Designing a nanobody against a Lacal_2735 family protein

The target was a Lacal_2735 family protein from Psychroserpens sp.

Target sequence: MREITKPSVVITIDNLIKEKQLLVAQYSVLIEDAYNYMENDNELSDIFEYEATQVMHRITQLDTKLSLSLV

Starting nanobody, numbered sequentially along the chain: QVQLVESGGGSVQAGGSLRLSCAASGNIFSIQSMGWFRQAPGKEREGVAALNVGDGSTYYADSVKGRFTVSLDNAKNTVYLQMNSLKPEDTALYYCAAGPGTLYRGYISDRFMTYWGQGTQVTVSA

Computed backbone of the complex, before any changes:
Amino acid sequence: MREITKPSVVITIDNLIKEKQLLVAQYSVLIEDAYNYMENDNELSDIFEYEATQVMHRITQLDTKLSLSLV
Amino acid sequence: QVQLVESGGGSVQAGGSLRLSCAASGNIFSIQSMGWFRQAPGKEREGVAALNVGDGSTYYADSVKGRFTVSLDNAKNTVYLQMNSLKPEDTALYYCAAGPGTLYRGYISDRFMTYWGQGTQVTVSA
């Protein structure tokens, strides 16, 4: 078996894409939860929306890193 | 990407103590909250204790308040769960988890967590 360690840039890009996929799925769940609680529990809806915003912030950071890695 | 590795689980008699550890590695700058969850056979996973990395604020489930303490060692990037006065009801698989958001108003939910360990078993016999 012969495997040369991939260049740091390639490994980093794959890891960033996988992390983004996790966060996008998480964002979707949190937004759906915020919507589902909107009429029955405003406090819980606000909490899910707040957490969704934090996840989106992380996604934006990853998008910036991905853009810089591809340029 | 963040990796979480739990340790410290085991068997103990009721009234005993255990200390769980969770070492974080990788891009740990992305972590704003860390915590512990547990799942007993046939039950839903539940939040046990959590903290916010920035200000160190901590939150606990009512069932463990006063008995468990969550803490963070920033130098080792390790979160701990000190479990005292253990009861058979504390028997479960304990997971470390971490998320990119600050916990708000004391709510602990597995839906706020992105990164998960594989779990460590805690067994408390009568």

All structures and binding outcomes described here were computed rather than measured.

1. With F to G at position 112, in the binder's CDR3 loop, predicted binding improved. The phenylalanine had rested against target L30, I47, F48 and E51, whereas glycine kept only the backbone hydrogen bond to target Q26. However, binder T102 gained hydrogen bonds to target Y50, and binder S109 to target E51. Removing the ring may have let the loop settle more comfortably. This variant became the parent sequence.

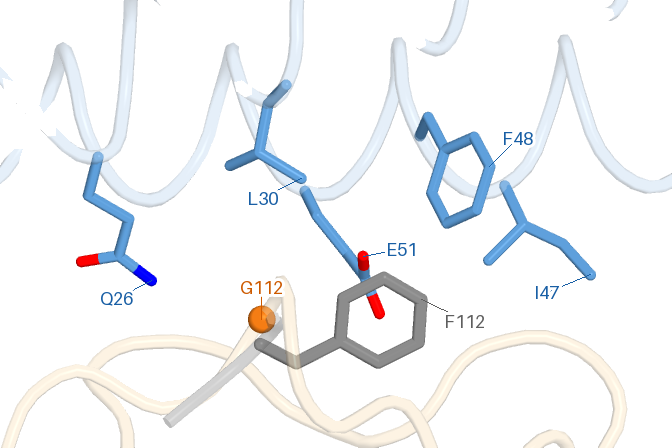
F to G at position 112, with the old side chain in gray, the new residue in orange and target Q26, L30, I47, F48 and E51 in blue. Each close-up shows one of several predicted models, with close polar atoms joined by dashes; a bond that most other predictions lack is treated as absent in the text.

2. According to the prediction, the variant with T to N at position 114 bound worse than the parent sequence. Asparagine still hydrogen-bonded to target Q26 but lacked threonine's contact with target L23, and binder M113 lost its backbone bond to Q26. Threonine's methyl group probably suited the neighboring leucine better than an amide did. T114 stayed.

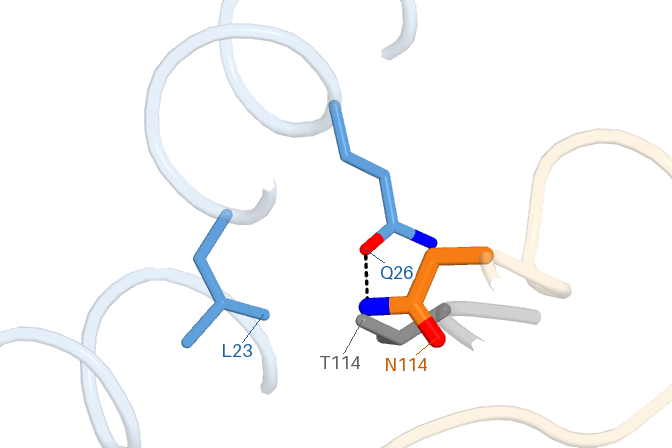
T to N at position 114, beside target L23 and Q26.

3. The computed effect of G to R at position 112 was strongly unfavorable. No reliable bound arrangement emerged, so the arginine's contacts were unknown. Glycine had met target Q26 through its backbone, and its advantage over both phenylalanine and arginine suggested a need for smallness or flexibility here. G112 was kept.

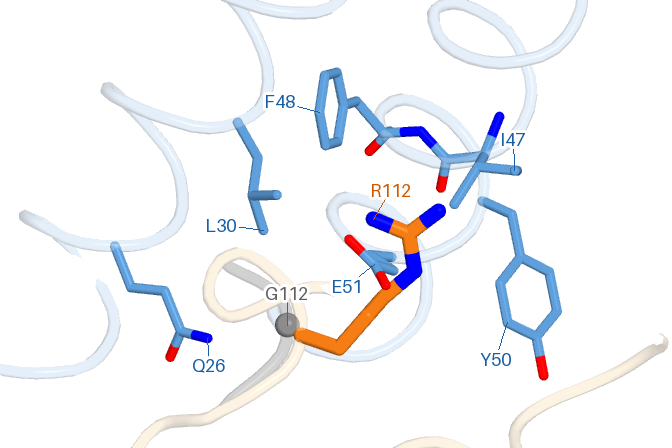
G to R at position 112, overlaid on the parent's pose near target Q26, L30, I47, F48 and E51.

4. When Y to R at position 107 was introduced, modelled binding was greatly weakened. The tyrosine had lain against target L44 and I47, and the variant could not be placed with confidence. A flexible, charged side chain was probably a poor substitute for a ring on this hydrophobic patch. Y107 remained.

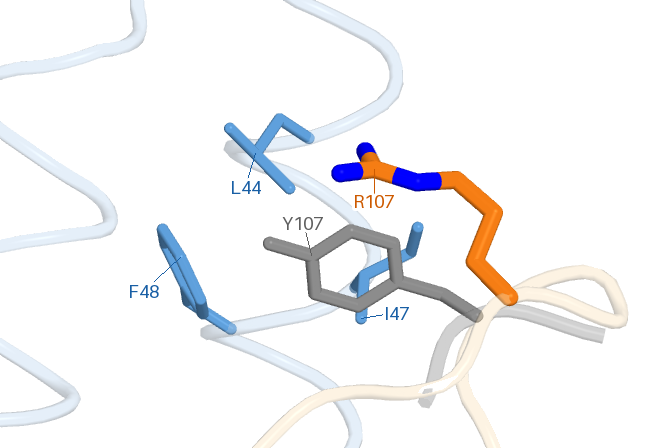
Y to R at position 107, overlaid on the parent's pose near target L44, I47 and F48.

5. Carrying P to I at position 100, the binder was predicted to bind more readily. Proline had touched target V55 and R58, while isoleucine held only V55. Binder T102 gained hydrogen bonds to target Q54 while losing its backbone bond to target Y50, and binder R105 formed a salt bridge with target D46. Releasing proline's constraint on the backbone may have allowed these adjustments. This variant became the parent sequence.

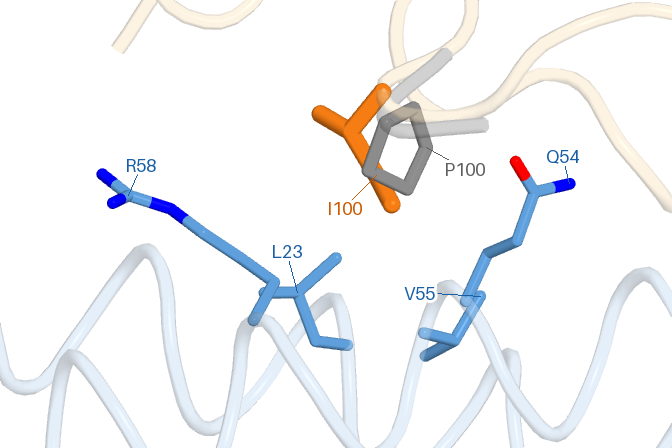
P to I at position 100, with target L23, Q54, V55 and R58.

6. In the modelled complex, the variant with G to V at position 101 bound far less favorably than the parent sequence. Glycine had only grazed target Q54, and the variant gave no dependable structure from which to explain the loss. The replacement was set aside.

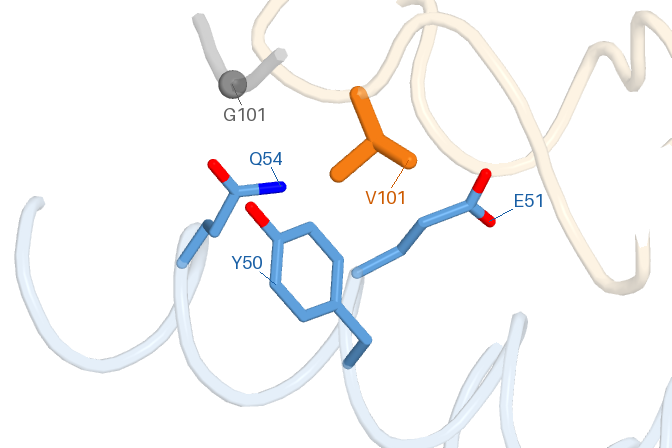
G to V at position 101, overlaid on the parent's pose near target Y50, E51 and Q54.

7. With T to D at position 114, predicted binding weakened sharply. Threonine had hydrogen-bonded to target Q26, whereas the variant's placement was uncertain. One possible reason was the cost of bringing a charge, which prefers water, close to target L23. The parent sequence was unchanged.

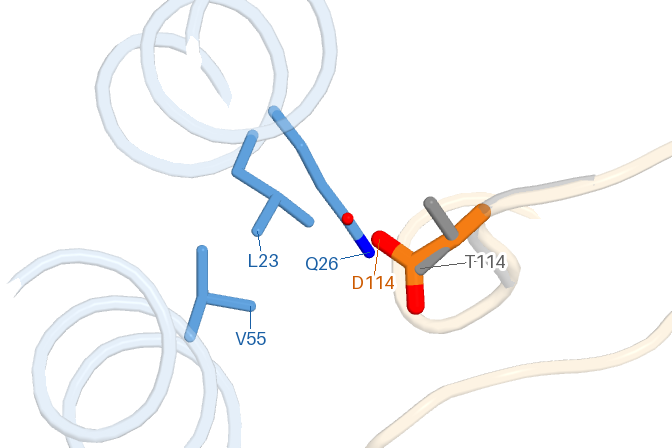
T to D at position 114, overlaid on the parent's pose near target L23, Q26 and V55.

8. The variant combining G to V at position 101, Y to W at position 104 and D to E at position 110 was predicted to bind better than the parent sequence. Valine lay against target E51 and Q54, where glycine had hardly reached. Tryptophan kept tyrosine's contacts with target I47 and Y50, and its larger ring also reached target D46. Position 110 made no lasting contact before or after. Elsewhere, binder I100 added target L23 and R58, and binder Y107 added target F48, although binder T102 lost hydrogen bonds and binder R105 its salt bridge to D46. Broader packing may have outweighed those losses, but no single replacement could be credited. Since valine alone had been harmful, its effect apparently depended on its companions. All three entered the parent sequence.

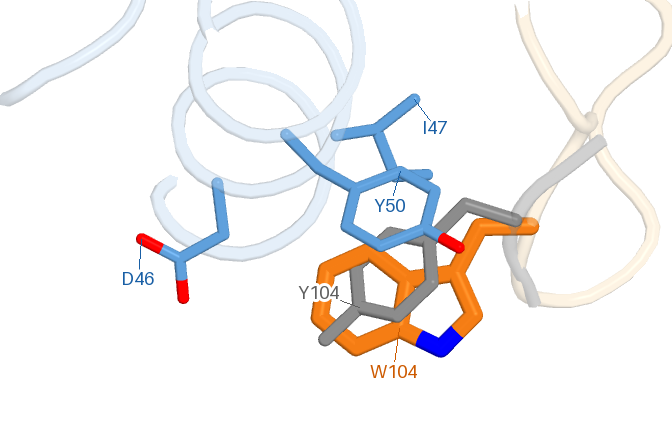
Y to W at position 104, with target D46, I47 and Y50.

9. The computed effect of R to Y at position 105 was strongly unfavorable. Arginine had contacted target E43 and I47, but tyrosine retained only I47, and binder R111 lost touch with target L30. A long, positive side chain plausibly suited the acidic neighborhood of target E43 and D46. R105 was retained.

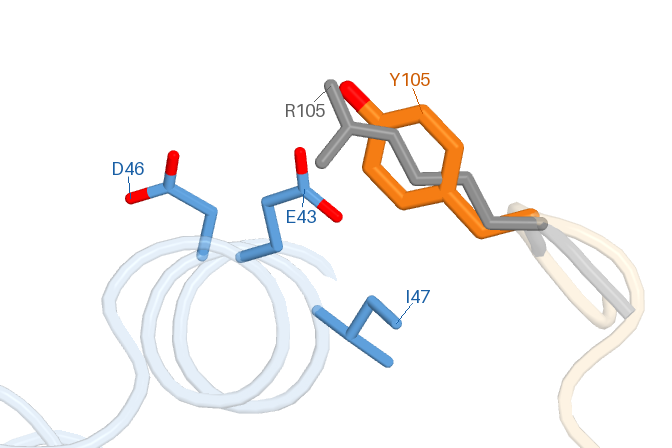
R to Y at position 105, with target E43, D46 and I47.

10. When Y to N at position 107, S to L at position 109 and M to Y at position 113 were introduced together, predicted binding fell steeply. In the parent sequence, Y107 had covered target L44, I47 and F48, S109 had hydrogen-bonded to target E51, and the M113 backbone had bonded to target Q26. The variant yielded no trustworthy complex, and the damage could not be assigned to any one replacement. None was kept.

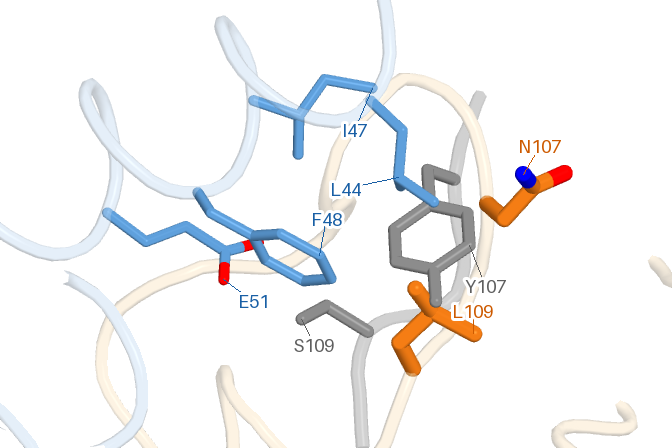
Y to N at position 107 and S to L at position 109, overlaid on the parent's pose near target L44, I47, F48 and E51.

11. Carrying M to N at position 113, the binder was expected to bind much less readily. The backbone hydrogen bond to target Q26 gave way to a glancing contact. Binder R105 also lost target I47, and binder R111 shifted its packing from target L30 to D33. Because asparagine has the same backbone atoms, methionine's side chain may have helped indirectly by holding the loop in shape. M113 stayed.

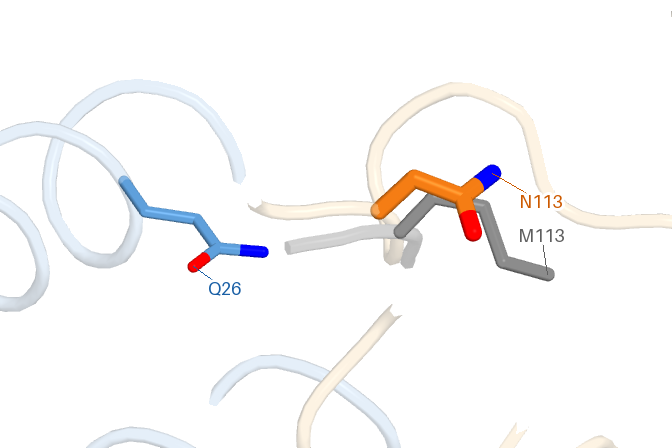
M to N at position 113, beside target Q26.

12. In the modelled complex, the variant with R to S at position 111 bound about as favorably as the parent sequence. Arginine had leaned on target V29, L30 and F48 and formed a salt bridge with target D33. Serine gave these up, but hydrogen-bonded to D33 and preserved the backbone bond to target Q26. Those polar links seemed sufficient, so arginine's many contacts overstated its importance. The replacement was not adopted.

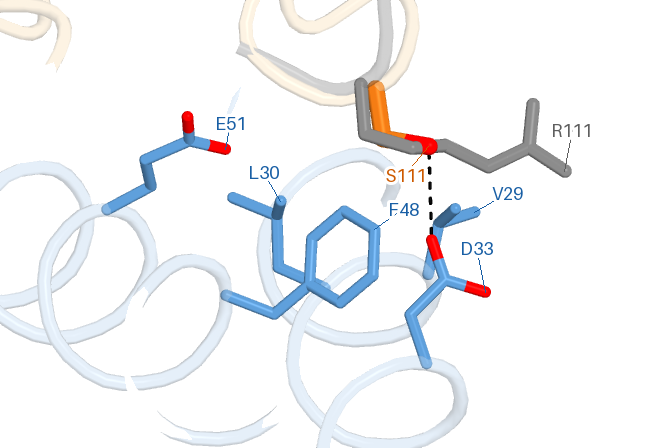
R to S at position 111, with target V29, L30, D33 and F48.

13. With T to D at position 114, now made in the updated parent sequence, predicted binding weakened. Aspartate kept the hydrogen bond to target Q26 but lost threonine's packing against target L22 and L23, and binder G112 lost its backbone bond to Q26. As with asparagine, hydrogen bonding alone apparently could not replace a side chain that also offered a nonpolar surface. T114 remained.

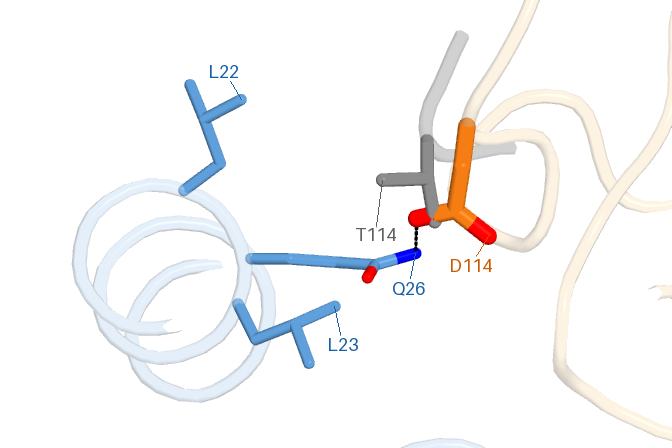
T to D at position 114, with target L22, L23 and Q26.

14. According to the prediction, the variant with S to W at position 109 bound far worse than the parent sequence. Serine's hydrogen bond to target E51 disappeared, while tryptophan reached target V29, L30 and F48 and bonded to target D33. The binder shifted: its I100 moved from target V55 and R58 to L22 and Q26, and its V101 left target E51. The bulky ring seemed to win contacts at the expense of the loop's overall fit. S109 was kept.

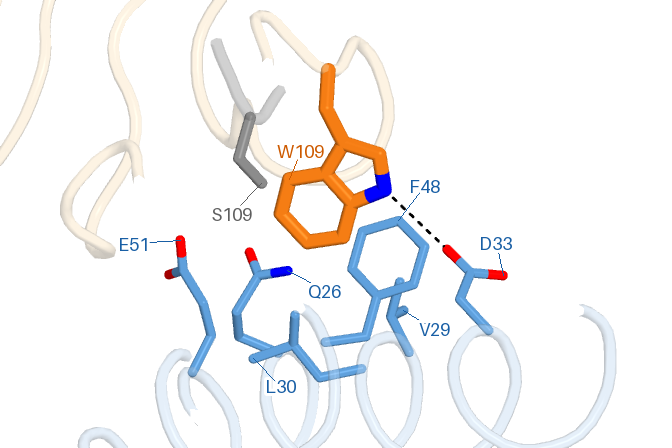
S to W at position 109, with target V29, L30, D33, F48 and E51.

15. The computed effect of S to I at position 30, in CDR1, was unfavorable. Both residues merely brushed target E19 and R58, so the contacts did not explain the decline. S30 stayed.

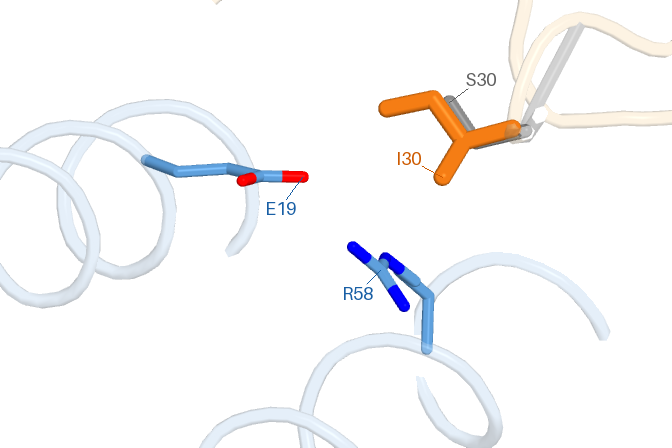
S to I at position 30, near target E19 and R58.

16. When Y to T at position 107 was introduced, modelled binding was greatly weakened. The variant had no convincing placement on the target. Threonine was probably too short to span target L44, I47 and F48 as tyrosine had, which, together with the arginine result, suggested a preference for a broad ring. Y107 was retained.

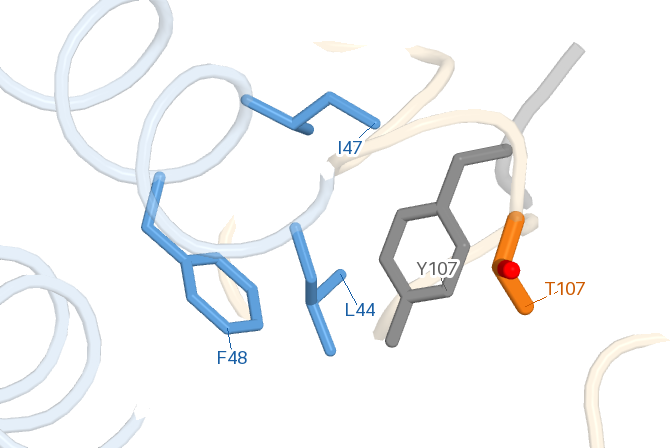
Y to T at position 107, overlaid on the parent's pose near target L44, I47 and F48.

17. Carrying S to G at position 30, the binder was predicted to bind about as before. Serine had scarcely touched target E19 and R58. Glycine made a backbone hydrogen bond to R58, but this brought no clear benefit, and the replacement was not adopted.

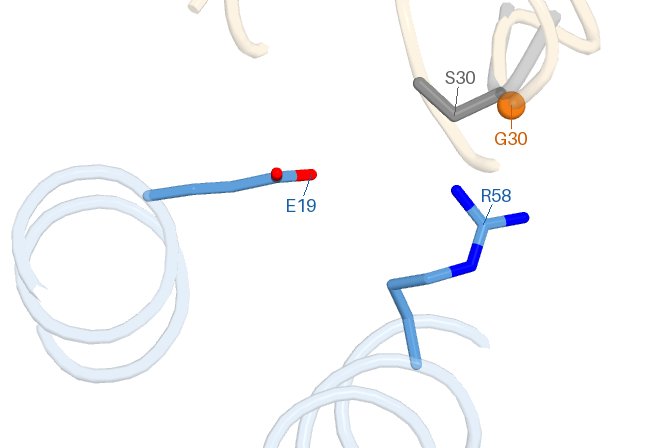
S to G at position 30, near target E19 and R58.

The best design was variant 8, which had a confidently modelled interface and was predicted to bind far better than the starting nanobody. It carried P to I at position 100, G to V at position 101, Y to W at position 104, D to E at position 110 and F to G at position 112.

Final sequence: QVQLVESGGGSVQAGGSLRLSCAASGNIFSIQSMGWFRQAPGKEREGVAALNVGDGSTYYADSVKGRFTVSLDNAKNTVYLQMNSLKPEDTALYYCAAGIVTLWRGYISERGMTYWGQGTQVTVSA

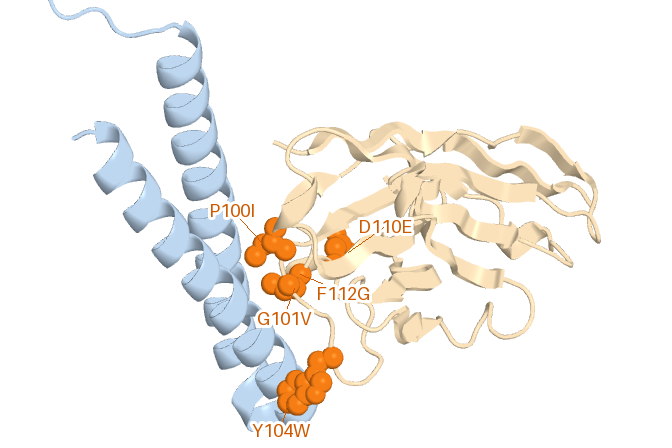
The whole final complex, with the target in pale blue, the binder in pale orange and the side chains that differ from the start as orange spheres.

The predictions favored a binder that laid CDR3 across the target's helices. Nonpolar packing came from binder Y107 on target L44, I47 and F48, and from binder I100 on target L23 and V55. Binder V101 and W104 extended that surface, though they were favored only in combination with E110. Near the acidic target E43, binder position 105 did much better with arginine than tyrosine.

The predictions also favored small residues at binder positions 109, 112 and 114: serine to bond to target E51, glycine with its backbone on target Q26, and threonine to meet both Q26 and target L22 and L23. Methionine was preferred at position 113, whereas position 111 tolerated serine and position 30 tolerated glycine. The replacements to avoid were bulky residues at 109 or 112, loss of the ring at 107, asparagine at 113, asparagine or aspartate at 114, isoleucine at 30, and valine at 101 on its own.